# Shaping a helical minibinder for a Burkholderiaceae bacteriophage protein

The target is a bacteriophage protein from Burkholderiaceae, and the sequence used here may represent just one of its domains.

Target sequence: MTAATLKIDRTIPLWGVVGALATIAATGAGVVWNLSGIAHDVTEVKQTLLGLQSHEETRDARVTALEVRVVKLETSAAYRRDE

The site is a long helical stretch, largely hydrophobic at one end, rich in charge through the middle, and mixed at the other end. A 94-residue minibinder lays two helices along it.

Starting binder sequence: SAIAATQAAIKRTIRRIKALSKDIKERSAKLSAKEADALKRIAAGKDKKKAKKRLKRLQKDLAKIQSLSKELDANSALTIKLIIKLEKLIAHHN

In silico complex, binder last:
């Protein structure tokens, strides 16, 4: 198999193959880095949003407490104006 | 009267807080869905230029939610101040 196997060289120059591989690797790394950067920024949006959502339960409780306090004051004022 | 005006102001600020809370929740759900879709499209190797445009829109949507959250906090602080004012007005009425 020596002559046939060794002779499957397609006459492609070694420098041409090395240059093509180096170009593909550099292009691929650049694409991966750019897409990874965008993916990281999208994930940052997600993390910031999760932080905002984690405070929503506290805000709902605060709004309810304010409503209760107002009702109590309005009831107290109504009794004082009574007669 | 001062009491009636303060009561009306309190009701207006609480109504605004409830509207803001609803708007924040709706926008947050939509942003979460858009964020998930953007990550899916990035994983599929979609055009980098479209991915960057989607990111900018996500960031704009997030900034709007943050702005509404700040307005909600400001209205909450105002409501507390108005409640204290109402308490004082009722006490002086006696």

All structures and binding outcomes here are predictions, with no experiment behind them. Each design is compared with the parent sequence, meaning the best one so far, and substitutions carry forward only when the design improves on it.

## Design 1: N94E

The binder's last residue, Asn94, sits in a loop with no lasting target contact. Built from the parent sequence, the N94E variant is predicted to bind neither more strongly nor more weakly. Glu94 rests against target Arg80, but a chain end may be too mobile for that to matter.

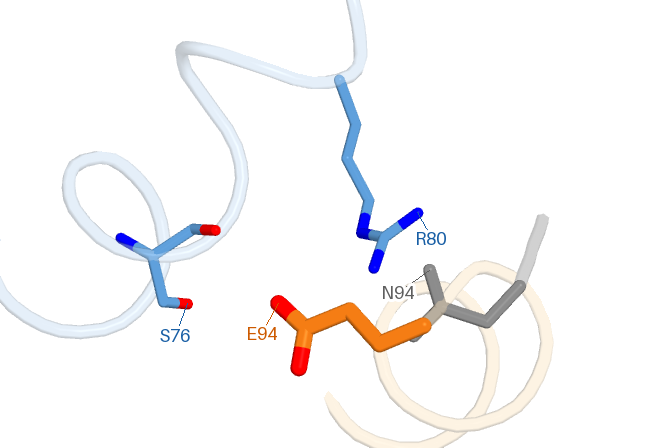
N94E near target Ser76 and Arg80, with the old side chain in gray, the new one in orange and target residues in blue. Here and below, any dashes link polar atoms that lie close in one sampled model; a bond that most other predictions lack is treated as absent in the text.

## Design 2: E35I

Glu35, in binder helix 1, lies against target Val42 and Lys46. With the parent sequence as the baseline, E35I raises predicted affinity and is carried forward.

Ile35 keeps the Lys46 contact and exchanges Val42 for Val45. Nearby, binder Leu31 loses target Val45, and binder Leu39 loses target Ala39. Burying a carboxylate means stripping away its water, so a nonpolar side chain probably suits this valine-rich surface better.

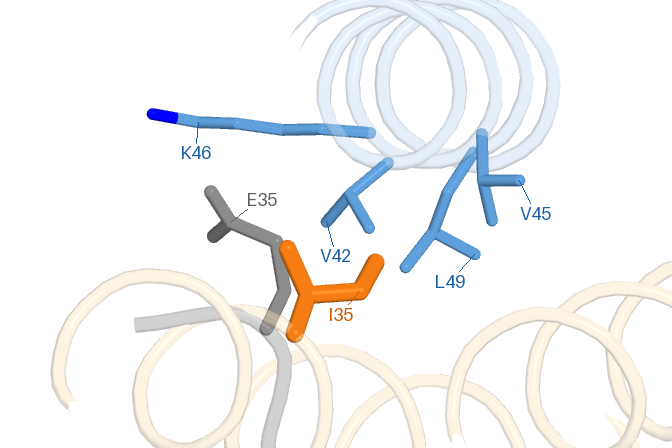
E35I beside target Val42, Val45, Lys46 and Leu49.

## Design 3: L31I+I35L

In binder helix 1, Leu31 touches target Leu49, while Ile35 touches Val45 and Lys46. Swapping the two isomers, L31I+I35L, sharply lowers predicted affinity, so the parent sequence stays.

The variant cannot be placed reliably on the target, leaving no contacts to explain the loss. Composition is unchanged, which suggests that shape matters: isoleucine branches closer to the backbone than leucine does. Either substitution, or their combination, could be responsible.

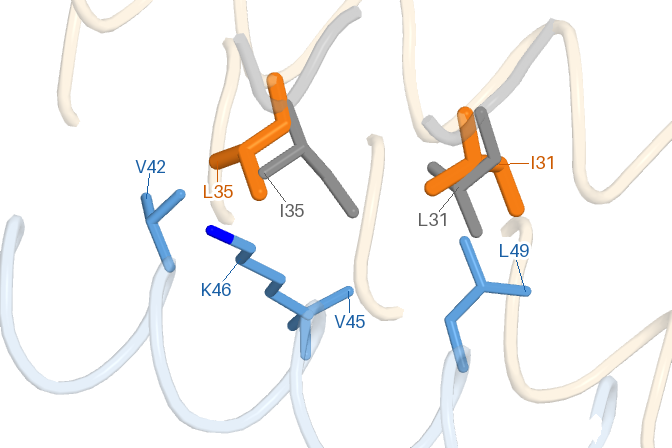
L31I+I35L overlaid on the parent sequence's pose, with target Val42, Val45, Lys46 and Leu49.

## Design 4: L62I

Leu62, in binder helix 2, nestles among target Val45, Thr48 and Leu49. For L62I, computed binding is on a par with the parent sequence. Ile62 keeps the same partners, while binder Lys48 gains target Leu35 and binder Ile65 gains target Leu52. This position appears to accept either branching pattern, and Leu62 remains.

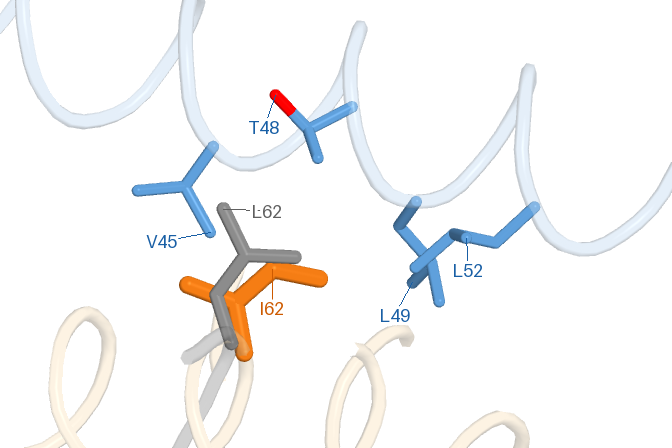
L62I among target Val45, Thr48, Leu49 and Leu52.

## Design 5: S76E

Ser76, in binder helix 2, has no consistent partner on the target. With S76E, the modelled complex seems far more tightly bound, and the substitution joins the parent sequence.

Glu76 forms salt bridges with target Arg59 and Arg62. Its length and negative charge likely let it engage a positive patch that serine leaves unused. Elsewhere, binder Lys48 meets target Leu35, binder Gln66 meets target Leu52, and binder Ser69 hydrogen-bonds to target Glu56, while binder Thr79 eases away from target Leu66.

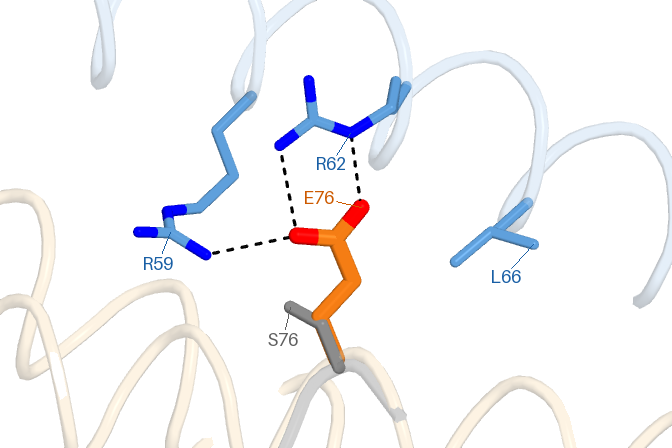
S76E with target Arg59, Arg62 and Leu66.

## Design 6: Q59Y

Gln59, in binder helix 2, only grazes target Val45. The Q59Y variant is expected to bind about as strongly as the parent sequence and is not kept. Tyr59 settles against Val45, and binder Lys52 reaches target Ile38. Added contact need not mean added affinity, perhaps because other binder residues already cover both partners.

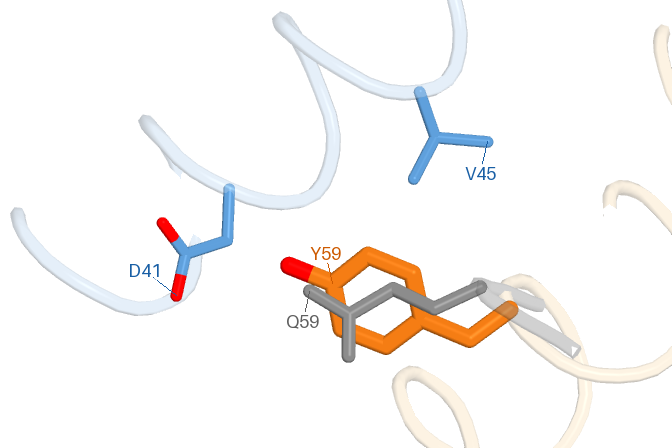
Q59Y beside target Asp41 and Val45.

## Design 7: L72A+T79L

In binder helix 2, Leu72 lies against target Arg59 and makes a backbone hydrogen bond to it, while Thr79 just brushes target Leu66. Relative to the parent sequence, L72A+T79L raises predicted affinity, and both substitutions are carried forward.

Ala72 still touches Arg59, and Leu79 now packs against Leu66. Binder Ser21 gains a hydrogen bond to target Glu56, binder Lys25 leans on that same residue, and binder Ile65 meets target Leu52. The binder gives up its Ser69 hydrogen bond to Glu56 and its Glu76 salt bridge to Arg59.

Leucine may offer Leu66 a better hydrophobic partner and favor the helix more than threonine does, while alanine may leave Arg59 more room. Neither substitution is tested alone, so the credit belongs to the pair.

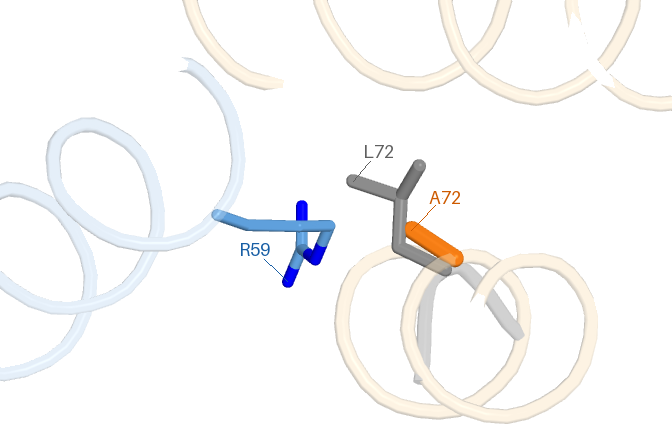
L72A beside target Arg59, with the previous binder overlaid on the new pose.

## Design 8: K48H

Lys48, in binder helix 2, makes only glancing contact with target Leu35 and Ile38. In this binder, K48H leaves predicted affinity essentially unchanged. His48 rests on Leu35, and distant binder Asn94 meets target Arg80. Both contacts lie at the margins of the site, where they may contribute little.

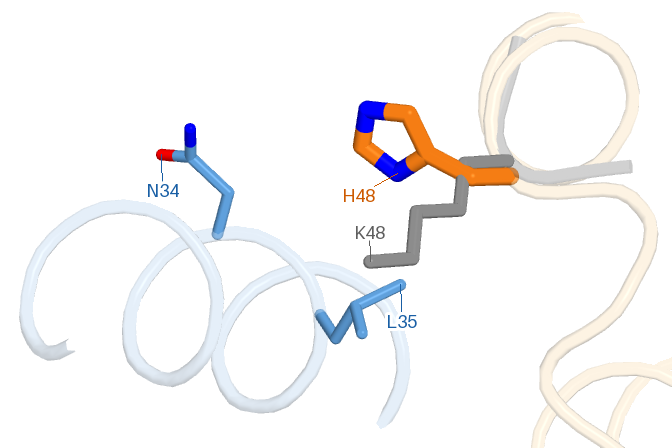
K48H near target Asn34 and Leu35.

## Design 9: K48R

The parent sequence still has Lys48, skimming target Leu35 and Ile38. When binding is computed for K48R, the result is parity. Arg48 preserves the positive charge but holds no stable target contact, suggesting that the lysine's light contacts are dispensable.

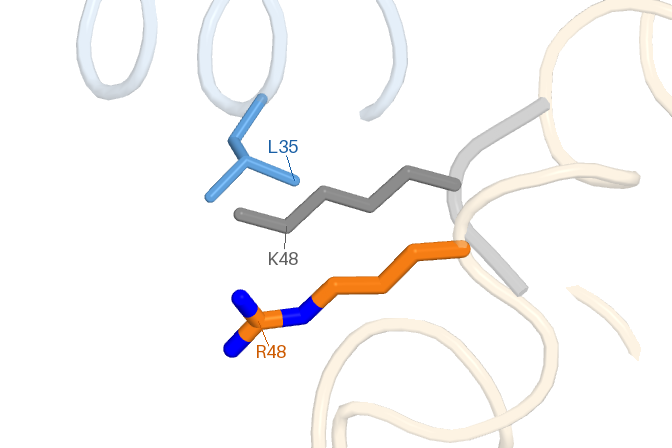
K48R near target Leu35.

## Design 10: I90F

Ile90, near the end of binder helix 2, sits against target Leu73 and Ala77. With I90F, the modelled complex seems just as tightly bound. Phe90 keeps both partners and adds target Glu74. There appears to be room for a ring, but isoleucine probably covers the useful hydrophobic surface already, and it stays.

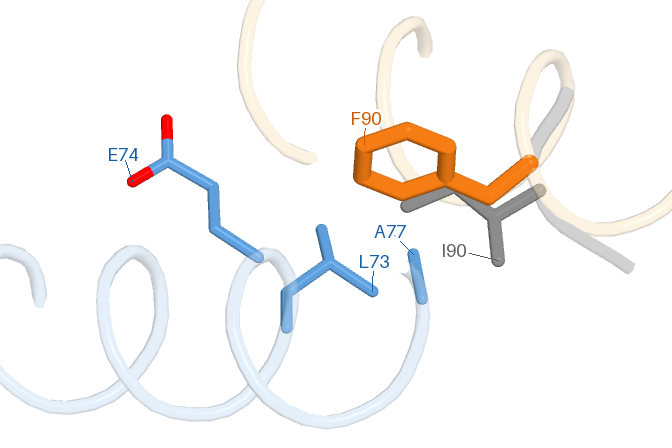
I90F against target Leu73, Glu74 and Ala77.

## Design 11: L79V

Leu79, in binder helix 2, contacts target Leu66. Made from the parent sequence, L79V is predicted to be neither a stronger nor a weaker binder. Val79 still reaches Leu66. Valine resembles the original threonine in shape but lacks its hydroxyl, so nonpolar character may count for more than length here. Leu79 is retained.

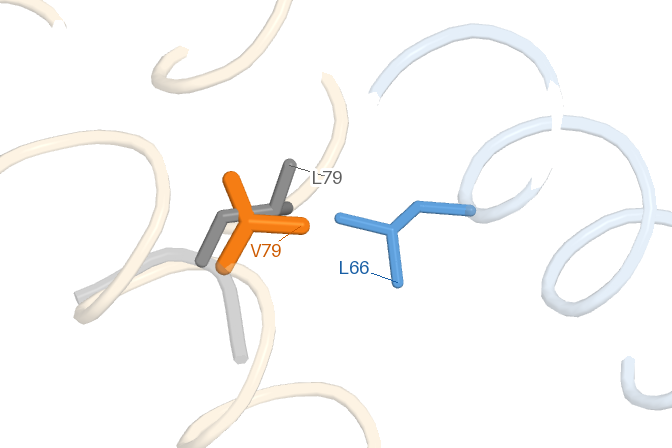
L79V beside target Leu66.

## Design 12: Q7E

Gln7, early in binder helix 1, hydrogen-bonds to target Glu74. Against the parent sequence, Q7E keeps predicted affinity at baseline. Glu7 replaces that bond with a close approach between negative charges, normally an unfavorable trade. The contacts do not explain why it is tolerated.

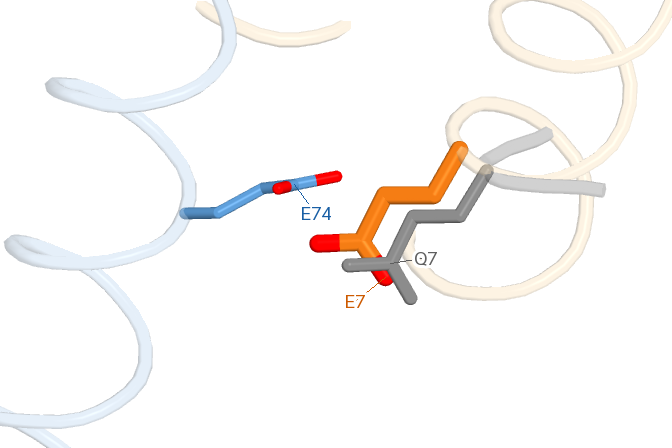
Q7E next to target Glu74.

## Design 13: A38S

Ala38, in binder helix 1, is only lightly in contact with target Val42. The A38S substitution leaves expected affinity about where it was. Ser38 is similarly marginal to Val42, so its small hydroxyl probably neither adds to nor disturbs the interface.

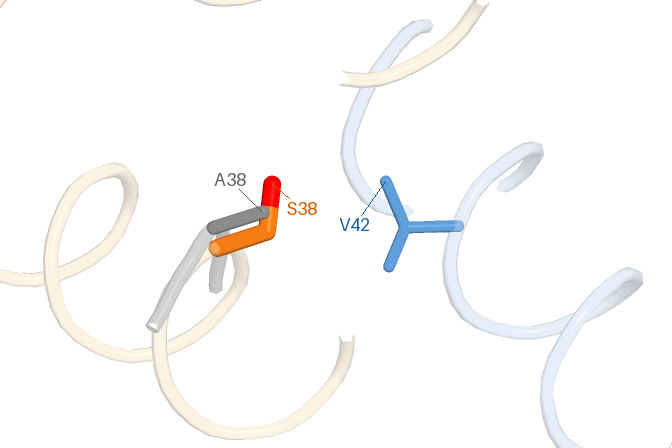
A38S near target Val42.

## Design 14: L31M+Q66Y

Leu31, in binder helix 1, touches target Leu49, and Gln66, in helix 2, touches target Leu52. For L31M+Q66Y, predicted binding comes out level with the parent sequence, and neither substitution is kept.

Met31 holds on to Leu49, as a flexible hydrophobic side chain might be expected to. Tyr66 leaves Leu52 for target Val18 and Leu21, outside the main site, and binder Leu62 also meets Leu21. The substitutions may each be neutral or may offset one another.

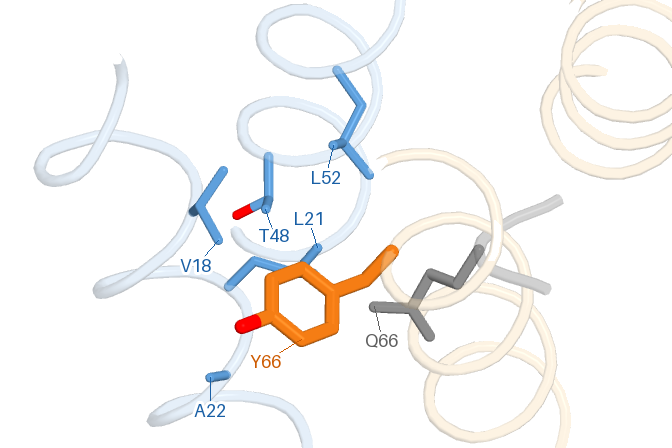
Q66Y with target Val18, Leu21, Ala22, Thr48 and Leu52.

## Design 15: Q7M

Binder Gln7 still makes its hydrogen bond to target Glu74. With Q7M, the predicted complex seems as tightly bound as before. Met7 lies against Glu74, and binder Lys11 forms a salt bridge with that glutamate. This could compensate, but together with Q7E, the simpler inference is that the hydrogen bond matters little.

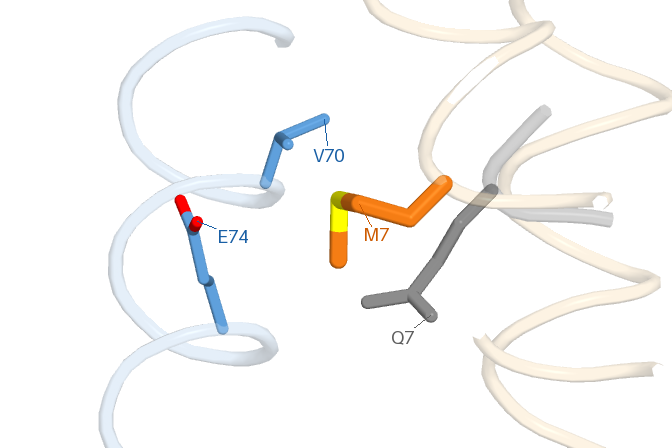
Q7M beside target Val70 and Glu74.

## Design 16: K48A

K48A removes most of binder Lys48, the side chain that brushes target Leu35 and Ile38. The variant is computed to bind about as well as the parent sequence. Ala48 rests against Leu35. Since histidine and arginine fare similarly, neither length nor charge seems important here.

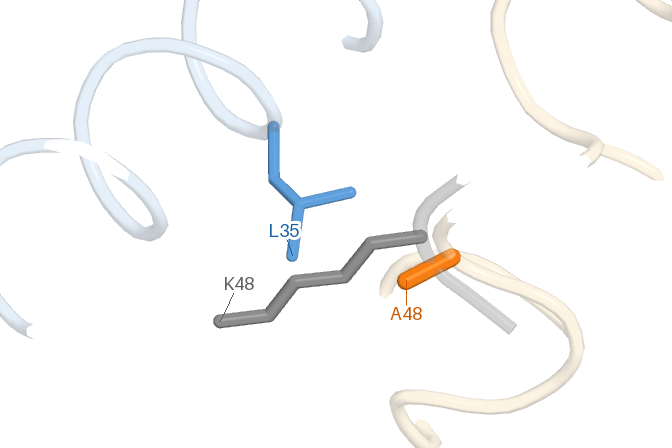
K48A near target Leu35.

## Design 17: S32A

Ser32, in binder helix 1, scarcely reaches target Leu49. With the parent sequence as the reference, S32A holds predicted affinity steady. Ala32 makes the same faint contact. Alanine generally favors helices more than serine does, but no benefit shows here.

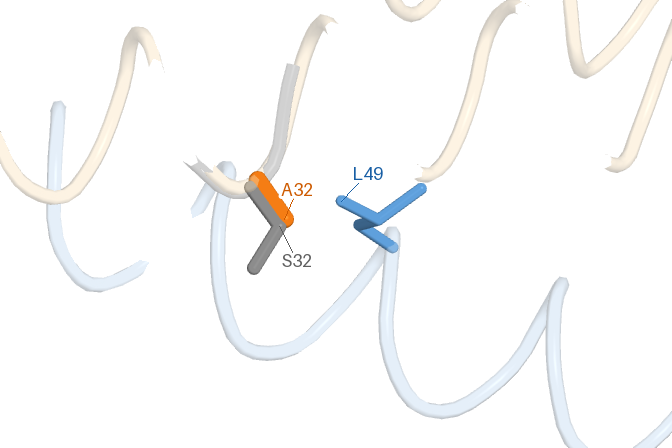
S32A near target Leu49.

## Design 18: A38M

Binder Ala38 sits at the fringe of target Val42. Lengthening it through A38M leaves predicted affinity much the same, so alanine stays. Met38 makes fuller contact with Val42, while binder Ile42 loses target Ile38, possibly trading one hydrophobic contact for another.

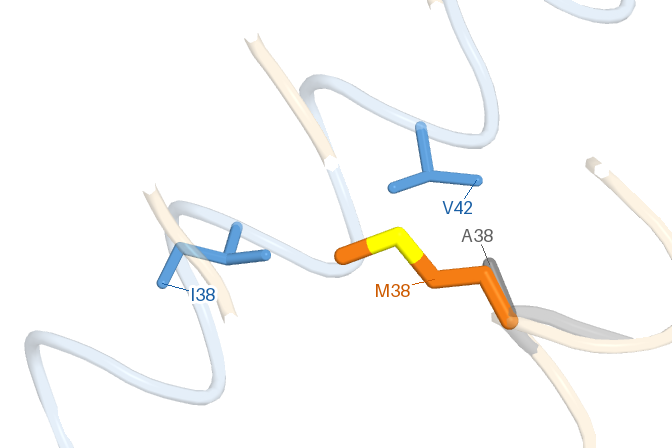
A38M beside target Ile38 and Val42.

## The best design

Design 7 is the best overall. It carries E35I+L72A+S76E+T79L and is predicted to bind far better than the starting sequence, with a confidently modelled interface.

Final binder sequence: SAIAATQAAIKRTIRRIKALSKDIKERSAKLSAKIADALKRIAAGKDKKKAKKRLKRLQKDLAKIQSLSKEADANEALLIKLIIKLEKLIAHHN

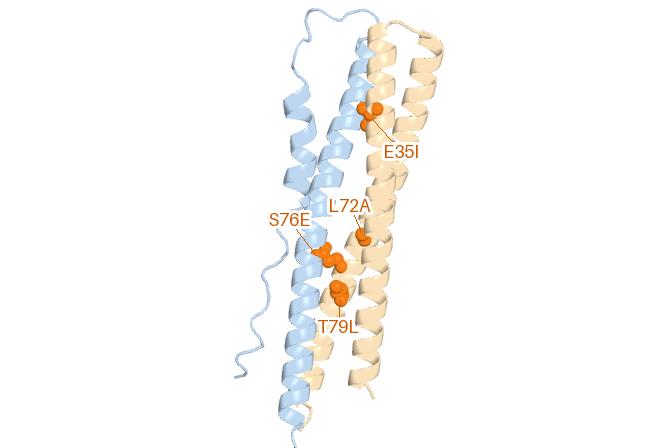
The final complex, with the target in pale blue, the binder in pale orange and the side chains of E35I+L72A+S76E+T79L as orange spheres.

## What this target wants from a binder

The predictions favor a binder that matches each zone of the site. Along the hydrophobic stretch from target Leu35 to Leu52, they favor nonpolar side chains at binder positions 31, 35, 39, 42, 55, 58, 62 and 65. Isoleucine is preferred over glutamate at 35, and either leucine or isoleucine serves at 62. Most of the others are supported only by modelled contacts.

In the middle, the predictions favor complementary charge. Binder Glu76, which pairs with target Arg62 in the final model, gives the largest predicted gain. Binder Asp73 pairs with target Arg59, while binder Lys25 and Lys18 pair with target Asp60 and Glu67.

Toward the other end, the models favor alanine at binder position 72 together with leucine or valine at 79, facing target Leu66. Binder Ile10, Ile83, Leu86 and Ile90 continue the hydrophobic cover across target Val70, Leu73 and Ala77, flanked by a salt bridge from binder Glu87 to target Arg69.

The substitutions tried at binder positions 7, 32, 38, 48, 59, 90 and 94 offer no clear predicted benefit, even when they add contacts. The change the predictions warn against is L31I+I35L: opposite target Val45, Lys46 and Leu49, hydrophobicity alone appears insufficient, and the side chains likely need a fitting shape as well.